A tyrosine on one of the target's helices is the most distinctive residue of the site considered here. Aspartate, threonine, leucine and glutamate follow it along the helical surface, with a strand and several loops nearby. The target is a bacterial RelE/ParE family toxin from a type II toxin-antitoxin system, and the binder is a 118-residue nanobody.

Target sequence: MMASNLIWEEEAIDDRADYFEWLYQQNPKAAEDADQYIEDTVDLLIENPFLGKDSEIVSGVRVLIIKGLSLNVYYQEGHGTVKVLRVLHQSRNIAKLI

Starting nanobody: QVQLVESGGGLVQPGGSLRLSCVASGFTSDGYVINWFRQAPGKEREFVAGVDSYTGSTYYADSVKGRFTVSRDDAKNTVYLQMNSLKPEDTGVYYCKRHDFDEFLVLWGQGTQVTVSS

Computed backbone of the complex, before any changes:
Amino acid sequence: MMASNLIWEEEAIDDRADYFEWLYQQNPKAAEDADQYIEDTVDLLIENPFLGKDSEIVSGVRVLIIKGLSLNVYYQEGHGTVKVLRVLHQSRNIAKLI
Amino acid sequence: QVQLVESGGGLVQPGGSLRLSCVASGFTSDGYVINWFRQAPGKEREFVAGVDSYTGSTYYADSVKGRFTVSRDDAKNTVYLQMNSLKPEDTGVYYCKRHDFDEFLVLWGQGTQVTVSS
């Protein structure tokens, strides 16, 4: 039920950094707040790995939607581990990126 | 302006029951997660139980599964933790944590003390 650990894949770390840098250029305070919120939201998956819904596009992948930031968190759950695969703007074509 | 307040803690004998309340005020949102955590003296804060407002799904730490139940009264903006078959190891300060998806914030309550002893 709970995850034993949560791992950020390298691509998800890069996605998160890219989003931060983009937003920081516009509003540094908003970038800092958004980044903390991303971290806090993803951490919910430790207590409930099924909080996101099944992706209808990529088998075995779930999506946790952060609607206020227009971001989708793509992740997998298995064997007590949550792996965060990508953090992408909701307009992106996920089938090409995972 | 937003506030999260726990109540309902107290002293109870082993095998007893308590119901904790987590009352949210100042929120207008439909989308949230409430997680209950507890902390015993000298220990780290640990997850106990939670609820996801989207699906109404409840989830529990293994140590409390079958004994504790989370429920909601949305009209009162309240989440409850019903604690049955209490054990001395359930002793601690219980906190509710609200992750609000519409307000984009995370808020902790101040905690309520639960003591289970003979």

All structures and outcomes are computed, and none has been confirmed by experiment. Residues are numbered sequentially along each chain, not by an antibody scheme. Each step makes a mutation in the best design so far and is judged against that design.

## Step 1: F101T

The predicted consequence of F101T is greatly weakened binding. F101, in the nanobody's CDR3, rests against target L44, and with threonine there the complex cannot be modelled with confidence. A short, partly polar side chain probably cannot cover the leucine as the ring does. F101 stays.

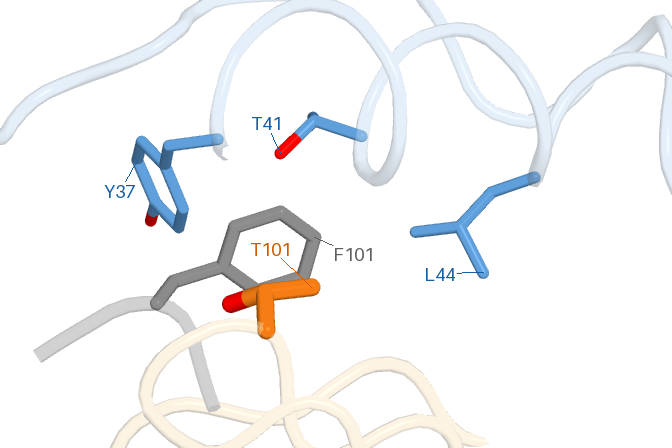
F101T near target Y37, T41 and L44, with the old side chain gray, the new one orange and target residues blue. The close-ups each come from a single predicted structure, whose polar contacts are dashed; the text counts only contacts that most of the models share.

## Step 2: Y59S

For Y59S, the computed effect on binding is strongly unfavorable. The CDR2 tyrosine lies against target E47 and N48, whereas the serine variant has no reliable placement. Serine retains a hydroxyl but little reach or surface, suggesting that the ring matters. Tyrosine is kept.

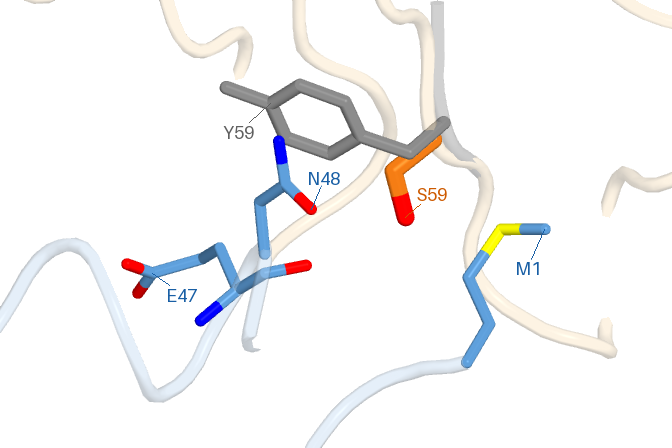
Y59S laid onto the earlier design's pose, with target M1, E47 and N48.

## Step 3: F101L

Taken alone, the F101L variant is predicted to bind less tightly than the best design so far. Leucine meets target T41 instead of L44. Nanobody D52 gains a hydrogen bond to target N48 and F104 reaches A34, but F104 leaves target G68 and V106 leaves D40. Hydrophobicity alone seems insufficient to seat the loop, and the mutation is dropped.

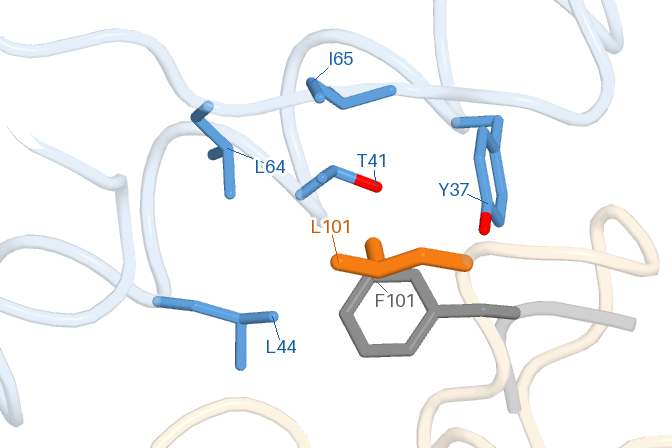
F101L among target Y37, T41, L44, L64 and I65.

## Step 4: F104N

In the F104N variant, the modelled interaction is about as strong as before. Asparagine at this CDR3 position touches target Y37 and G68, just as phenylalanine does, so these contacts apparently need no aromatic ring. With no clear gain, the starting design stands.

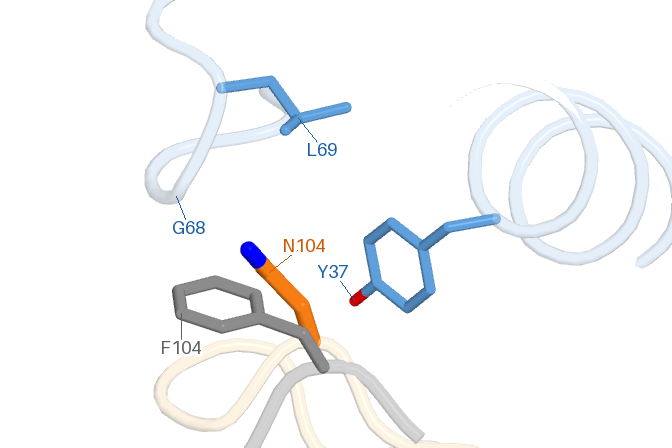
F104N beside target Y37, G68 and L69.

## Step 5: F104R

F104R is predicted to weaken binding severely. Where phenylalanine meets target Y37 and G68, arginine leaves the binding mode uncertain. Since neutral asparagine is tolerated, the length or positive charge of arginine may be at fault. It is not retained.

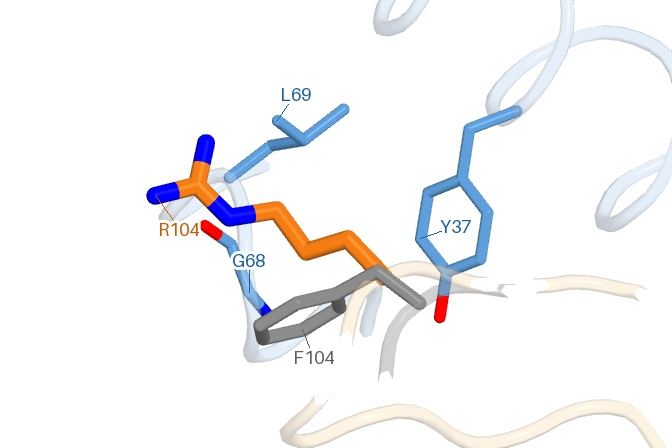
F104R with target Y37, G68 and L69.

## Step 6: Y59K

The expected effect of Y59K on binding is highly unfavorable. Lysine could in principle pair with target E47, yet the variant yields no dependable complex. A flexible charged chain seems a poor substitute for the flat surface that tyrosine offers E47 and N48, and Y59 remains.

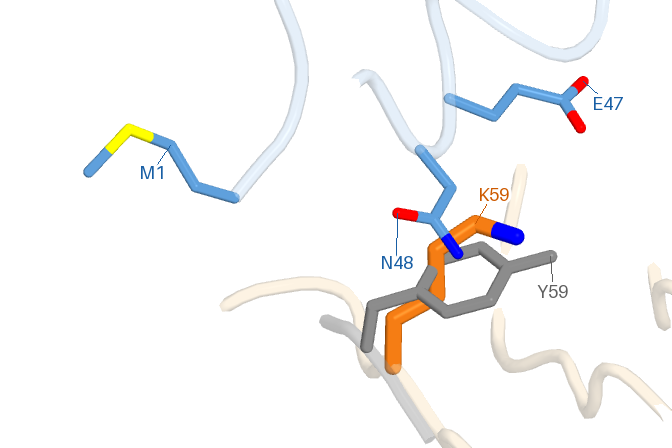
Y59K near target M1, E47 and N48.

## Step 7: D102S

On its own, D102S is expected to make binding far looser. D102 in CDR3 forms a salt bridge with target K67, which uncharged serine cannot do, and the variant cannot be placed reliably. The charge pair may help hold this particular design in position. Aspartate is kept.

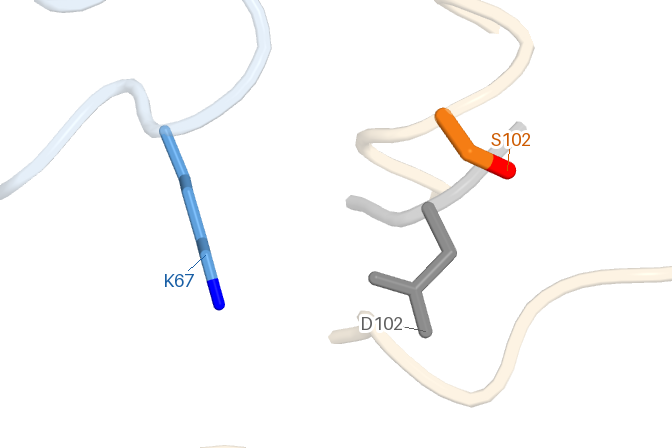
D102S and target K67.

## Step 8: V106L

With V106L, the computed interaction is much weaker. Valine in CDR3 sits against target D40, and the leucine variant gives no trustworthy arrangement. Leucine may be too long for the space, or it may lack the backbone restraint that valine's branching supplies. V106 stays.

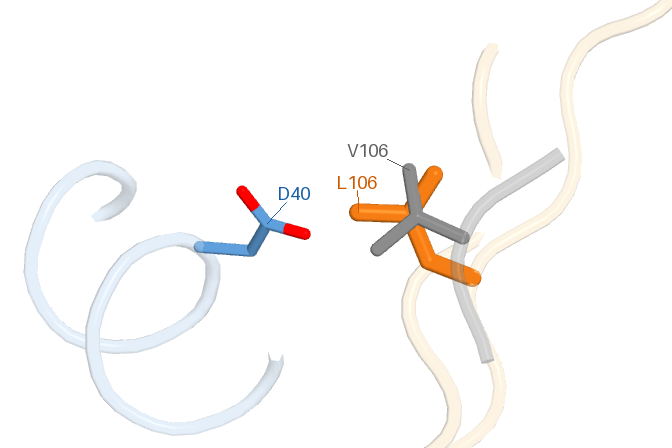
V106L next to target D40.

## Step 9: F104G

The predicted consequence of F104G is a large loss of binding. Glycine removes the side chain facing target Y37 and G68, and the model no longer settles on a convincing complex. Given the tolerance of asparagine, a likely reading is that some side chain is needed for contact or to limit loop flexibility. The starting design remains the best so far.

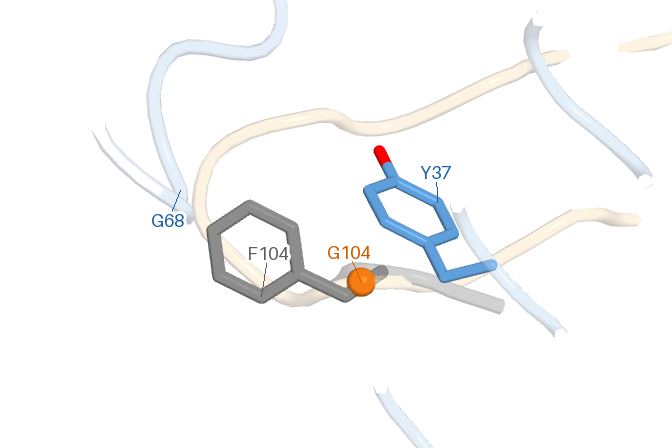
F104G beside target Y37 and G68.

## Step 10: Y54D

For Y54D, the computed effect on binding is favorable. The CDR2 tyrosine only grazes target K67, and aspartate makes no persistent contact with the target, so the contacts do not explain the gain. Y54D is carried forward as the best design so far.

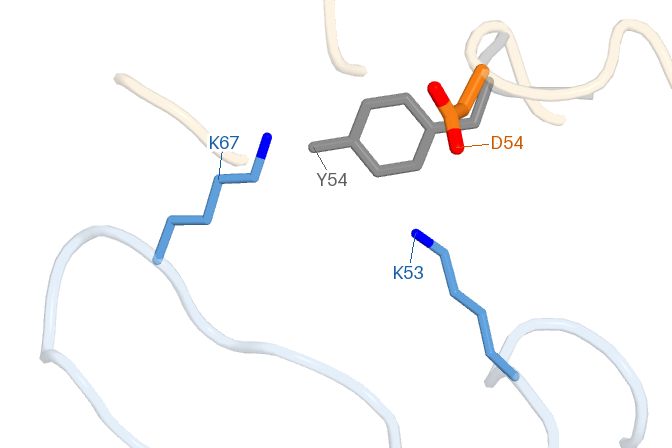
Y54D with target K53 and K67.

## Step 11: F101L

Added to the Y54D design, F101L is predicted to bind far less tightly. Leucine again gives up target L44, this time only brushing Y37, K67 and G68, and nanobody H99 loses its hydrogen bond to target Y37. Together with the earlier substitutions here, this suggests that the phenyl ring both covers L44 and positions its CDR3 neighbors. F101 is retained.

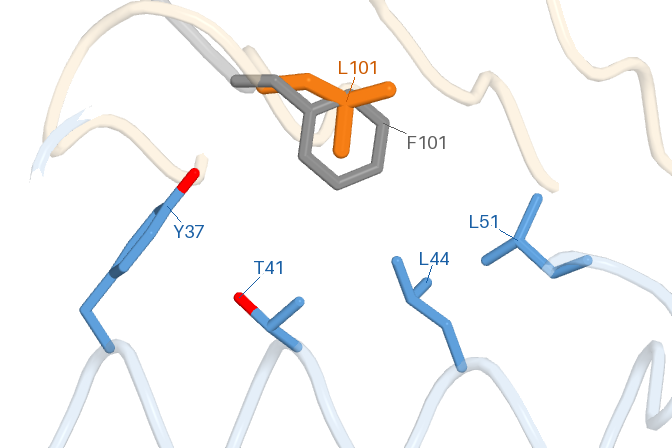
F101L among target Y37, T41, L44 and L51.

## Step 12: D102S

In the D102S variant of the Y54D design, the modelled interaction is essentially preserved. D102 makes only a marginal contact with target K67 in this background, and serine has no lasting partner. The contrast with step 7 suggests that the aspartate matters only in designs that lean on its salt bridge. The mutation brings no clear benefit and is set aside.

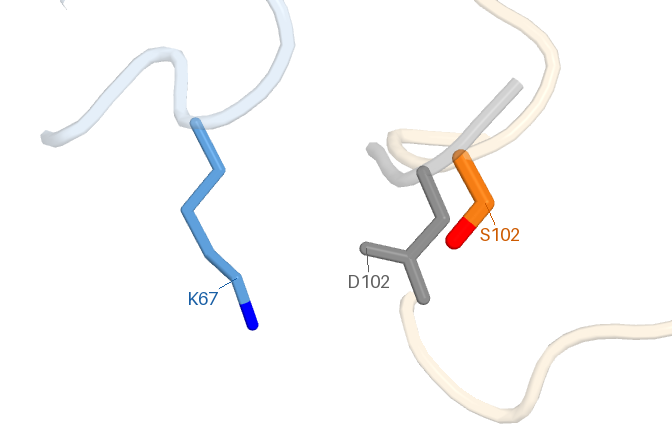
D102S near target K67.

## Step 13: D54R

D54R is predicted to strengthen binding. Aspartate has no regular contact with the target, while the longer arginine just reaches target L51. That light touch is a thin explanation, and because both an acid and a base improve on tyrosine, simple charge matching does not account for the series. R54 enters the best design so far.

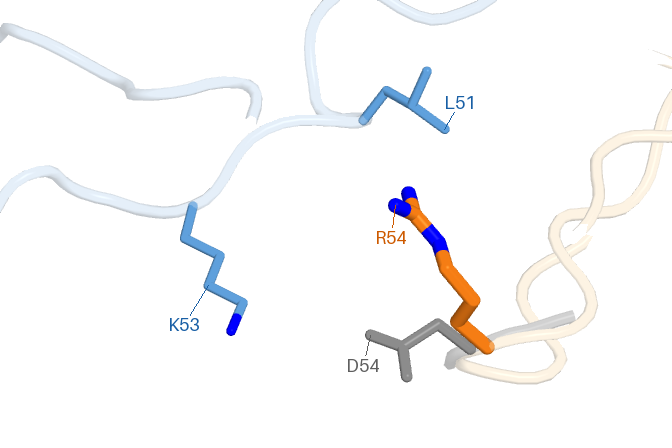
D54R with target L51 and K53.

## Step 14: F104A

The expected effect of F104A on binding is favorable. Alanine keeps the contacts with target Y37 and G68 and adds L69. Nanobody F101 now also reaches target L64 and forms a backbone-to-backbone hydrogen bond with G68. In exchange, nanobody V33 leaves target L44, and the salt bridge from D102 to K67, present in the R54 design, is lost.

A methyl group plausibly lets CDR3 settle closer to the target loop while avoiding the floppiness of glycine and the length and charge of arginine. Those variants and asparagine were tested in the starting design, however, so the comparison is indirect. F104A is carried forward with R54.

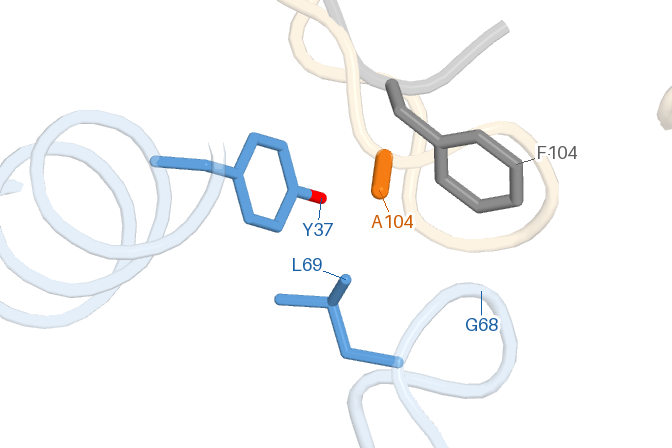
F104A against target Y37, G68 and L69.

## Step 15: L105M

Taken alone, the L105M variant is expected to bind about as tightly as the best design so far. Leucine and methionine at this CDR3 position each skim target Y37, so exchanging similar nonpolar side chains changes little at the interface. L105 stays.

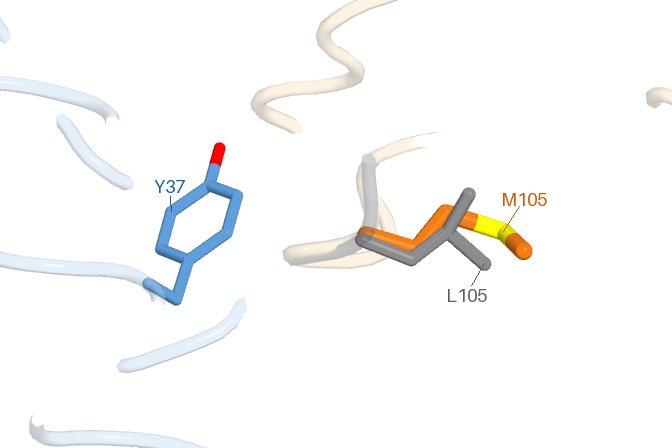
L105M beside target Y37.

## Step 16: N35F

In the N35F variant, the computed interaction is greatly weakened. N35 in CDR1 lightly touches target L44 and E47, but phenylalanine finds no stable partner and the nanobody shifts on the target. Nanobody V33 loses target L51, and framework F47 loses M2 and E47. The ring probably needs more room than the original arrangement allows. Asparagine is kept.

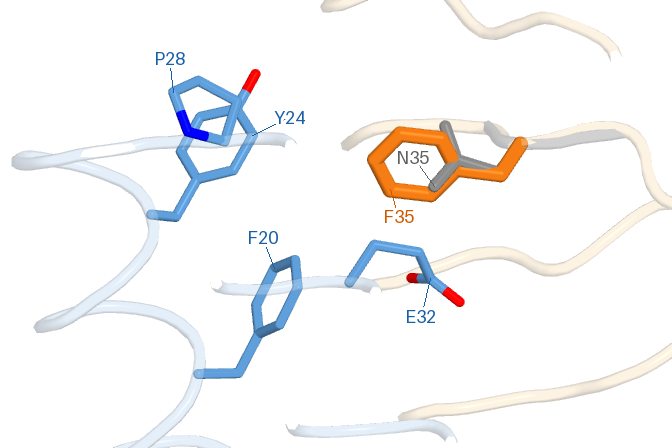
N35F, with the old binder laid onto the new pose and target F20, Y24, P28 and E32 drawn.

## Step 17: H99M

The predicted consequence of H99M is much weaker binding. H99 in CDR3 hydrogen bonds to target Y37 and T41 and nestles among Y37, D40, T41 and L44. With methionine, the placement becomes unreliable. Methionine offers comparable bulk but neither the rigid ring nor its hydrogen-bonding nitrogens, which probably explains the loss. H99 remains.

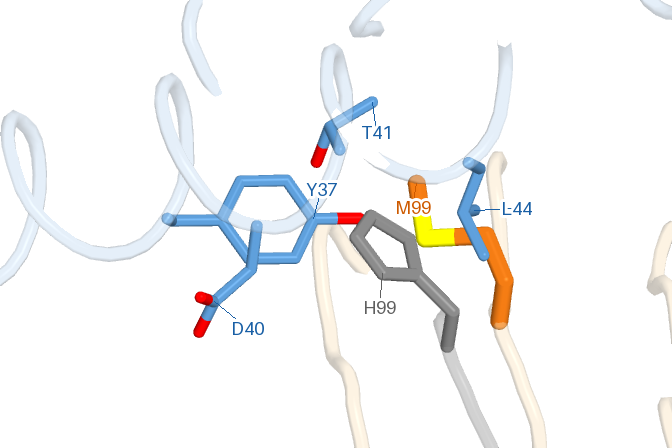
H99M among target Y37, D40, T41 and L44.

## Step 18: H99Q

For H99Q, the computed effect on binding is strongly unfavorable. Glutamine retains the hydrogen bond to target T41 and still lies against Y37, D40 and L44, but it loses the hydrogen bond to Y37 and the close fit against T41. Polarity alone appears inadequate, and the geometry with which histidine links Y37 and T41 may be decisive. The mutation is dropped.

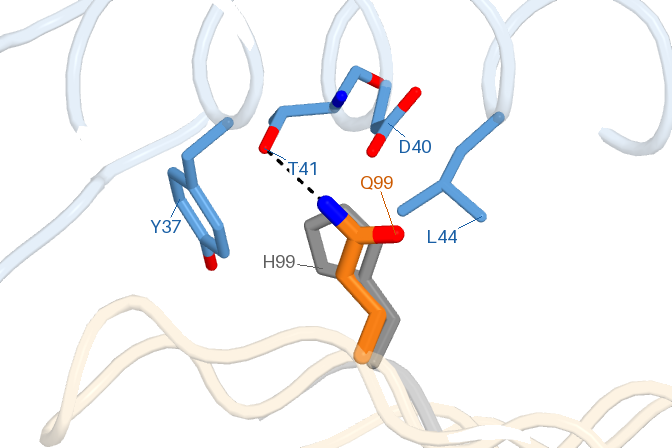
H99Q with target Y37, D40, T41 and L44.

## Step 19: Y59R

By itself, Y59R is predicted to loosen binding. Arginine preserves the contacts with target E47 and N48, yet nanobody V33 loses target L51, and nanobody F47 loses M2 and E47. Its flat guanidinium group may partly imitate the ring without holding the neighboring contacts in place. As with serine and lysine, tyrosine is preferred.

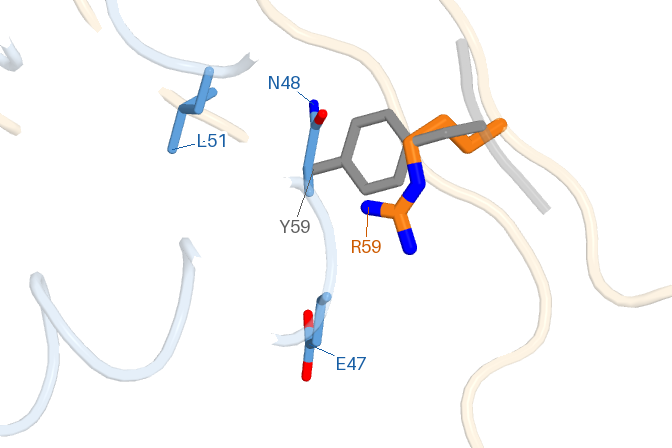
Y59R near target E47, N48 and L51.

## What the predictions favor

The best design overall is Y54R/F104A. It is predicted to bind far better than the starting nanobody, and its interface is modelled with confidence.

Final nanobody: QVQLVESGGGLVQPGGSLRLSCVASGFTSDGYVINWFRQAPGKEREFVAGVDSRTGSTYYADSVKGRFTVSRDDAKNTVYLQMNSLKPEDTGVYYCKRHDFDEALVLWGQGTQVTVSS

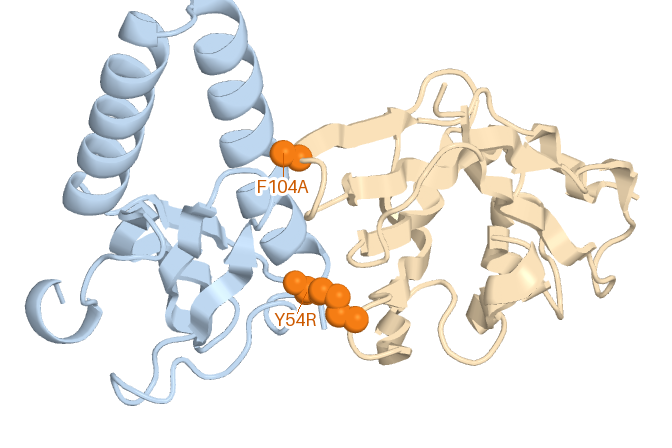
The whole final complex, with the target pale blue, the binder pale orange and the side chains that differ from the start as orange spheres.

The predictions favor a CDR3 fitted closely to the target's helix and neighboring loop. Nanobody position 99 calls for histidine, which hydrogen bonds to target Y37 and T41, while the backbone of D100 also bonds to Y37. Position 101 favors phenylalanine, which in the final design covers target L44 and L64 as its backbone pairs with K67 and G68. Small nonpolar side chains complete this region, with alanine at 104 against target Y37, G68 and L69, and valine at 106 against Y37 and D40.

Outside CDR3, the predictions favor tyrosine at nanobody position 59, against target E47 and N48, and arginine at 54, which in the final model hydrogen bonds to the backbone of target L51. Nanobody V33 and D52 also contact L51, and F47 contacts target M2 and E47, although these positions are untested. Position 105 tolerates methionine, and the value of D102 depends on the background.

The changes to avoid are methionine or glutamine at 99, leucine or threonine at 101, serine or a basic residue at 59, glycine or arginine at 104, and added bulk at 35 or 106. Overall, the models favor keeping the rings at 59, 99 and 101 and leaving CDR3 room to approach the target closely.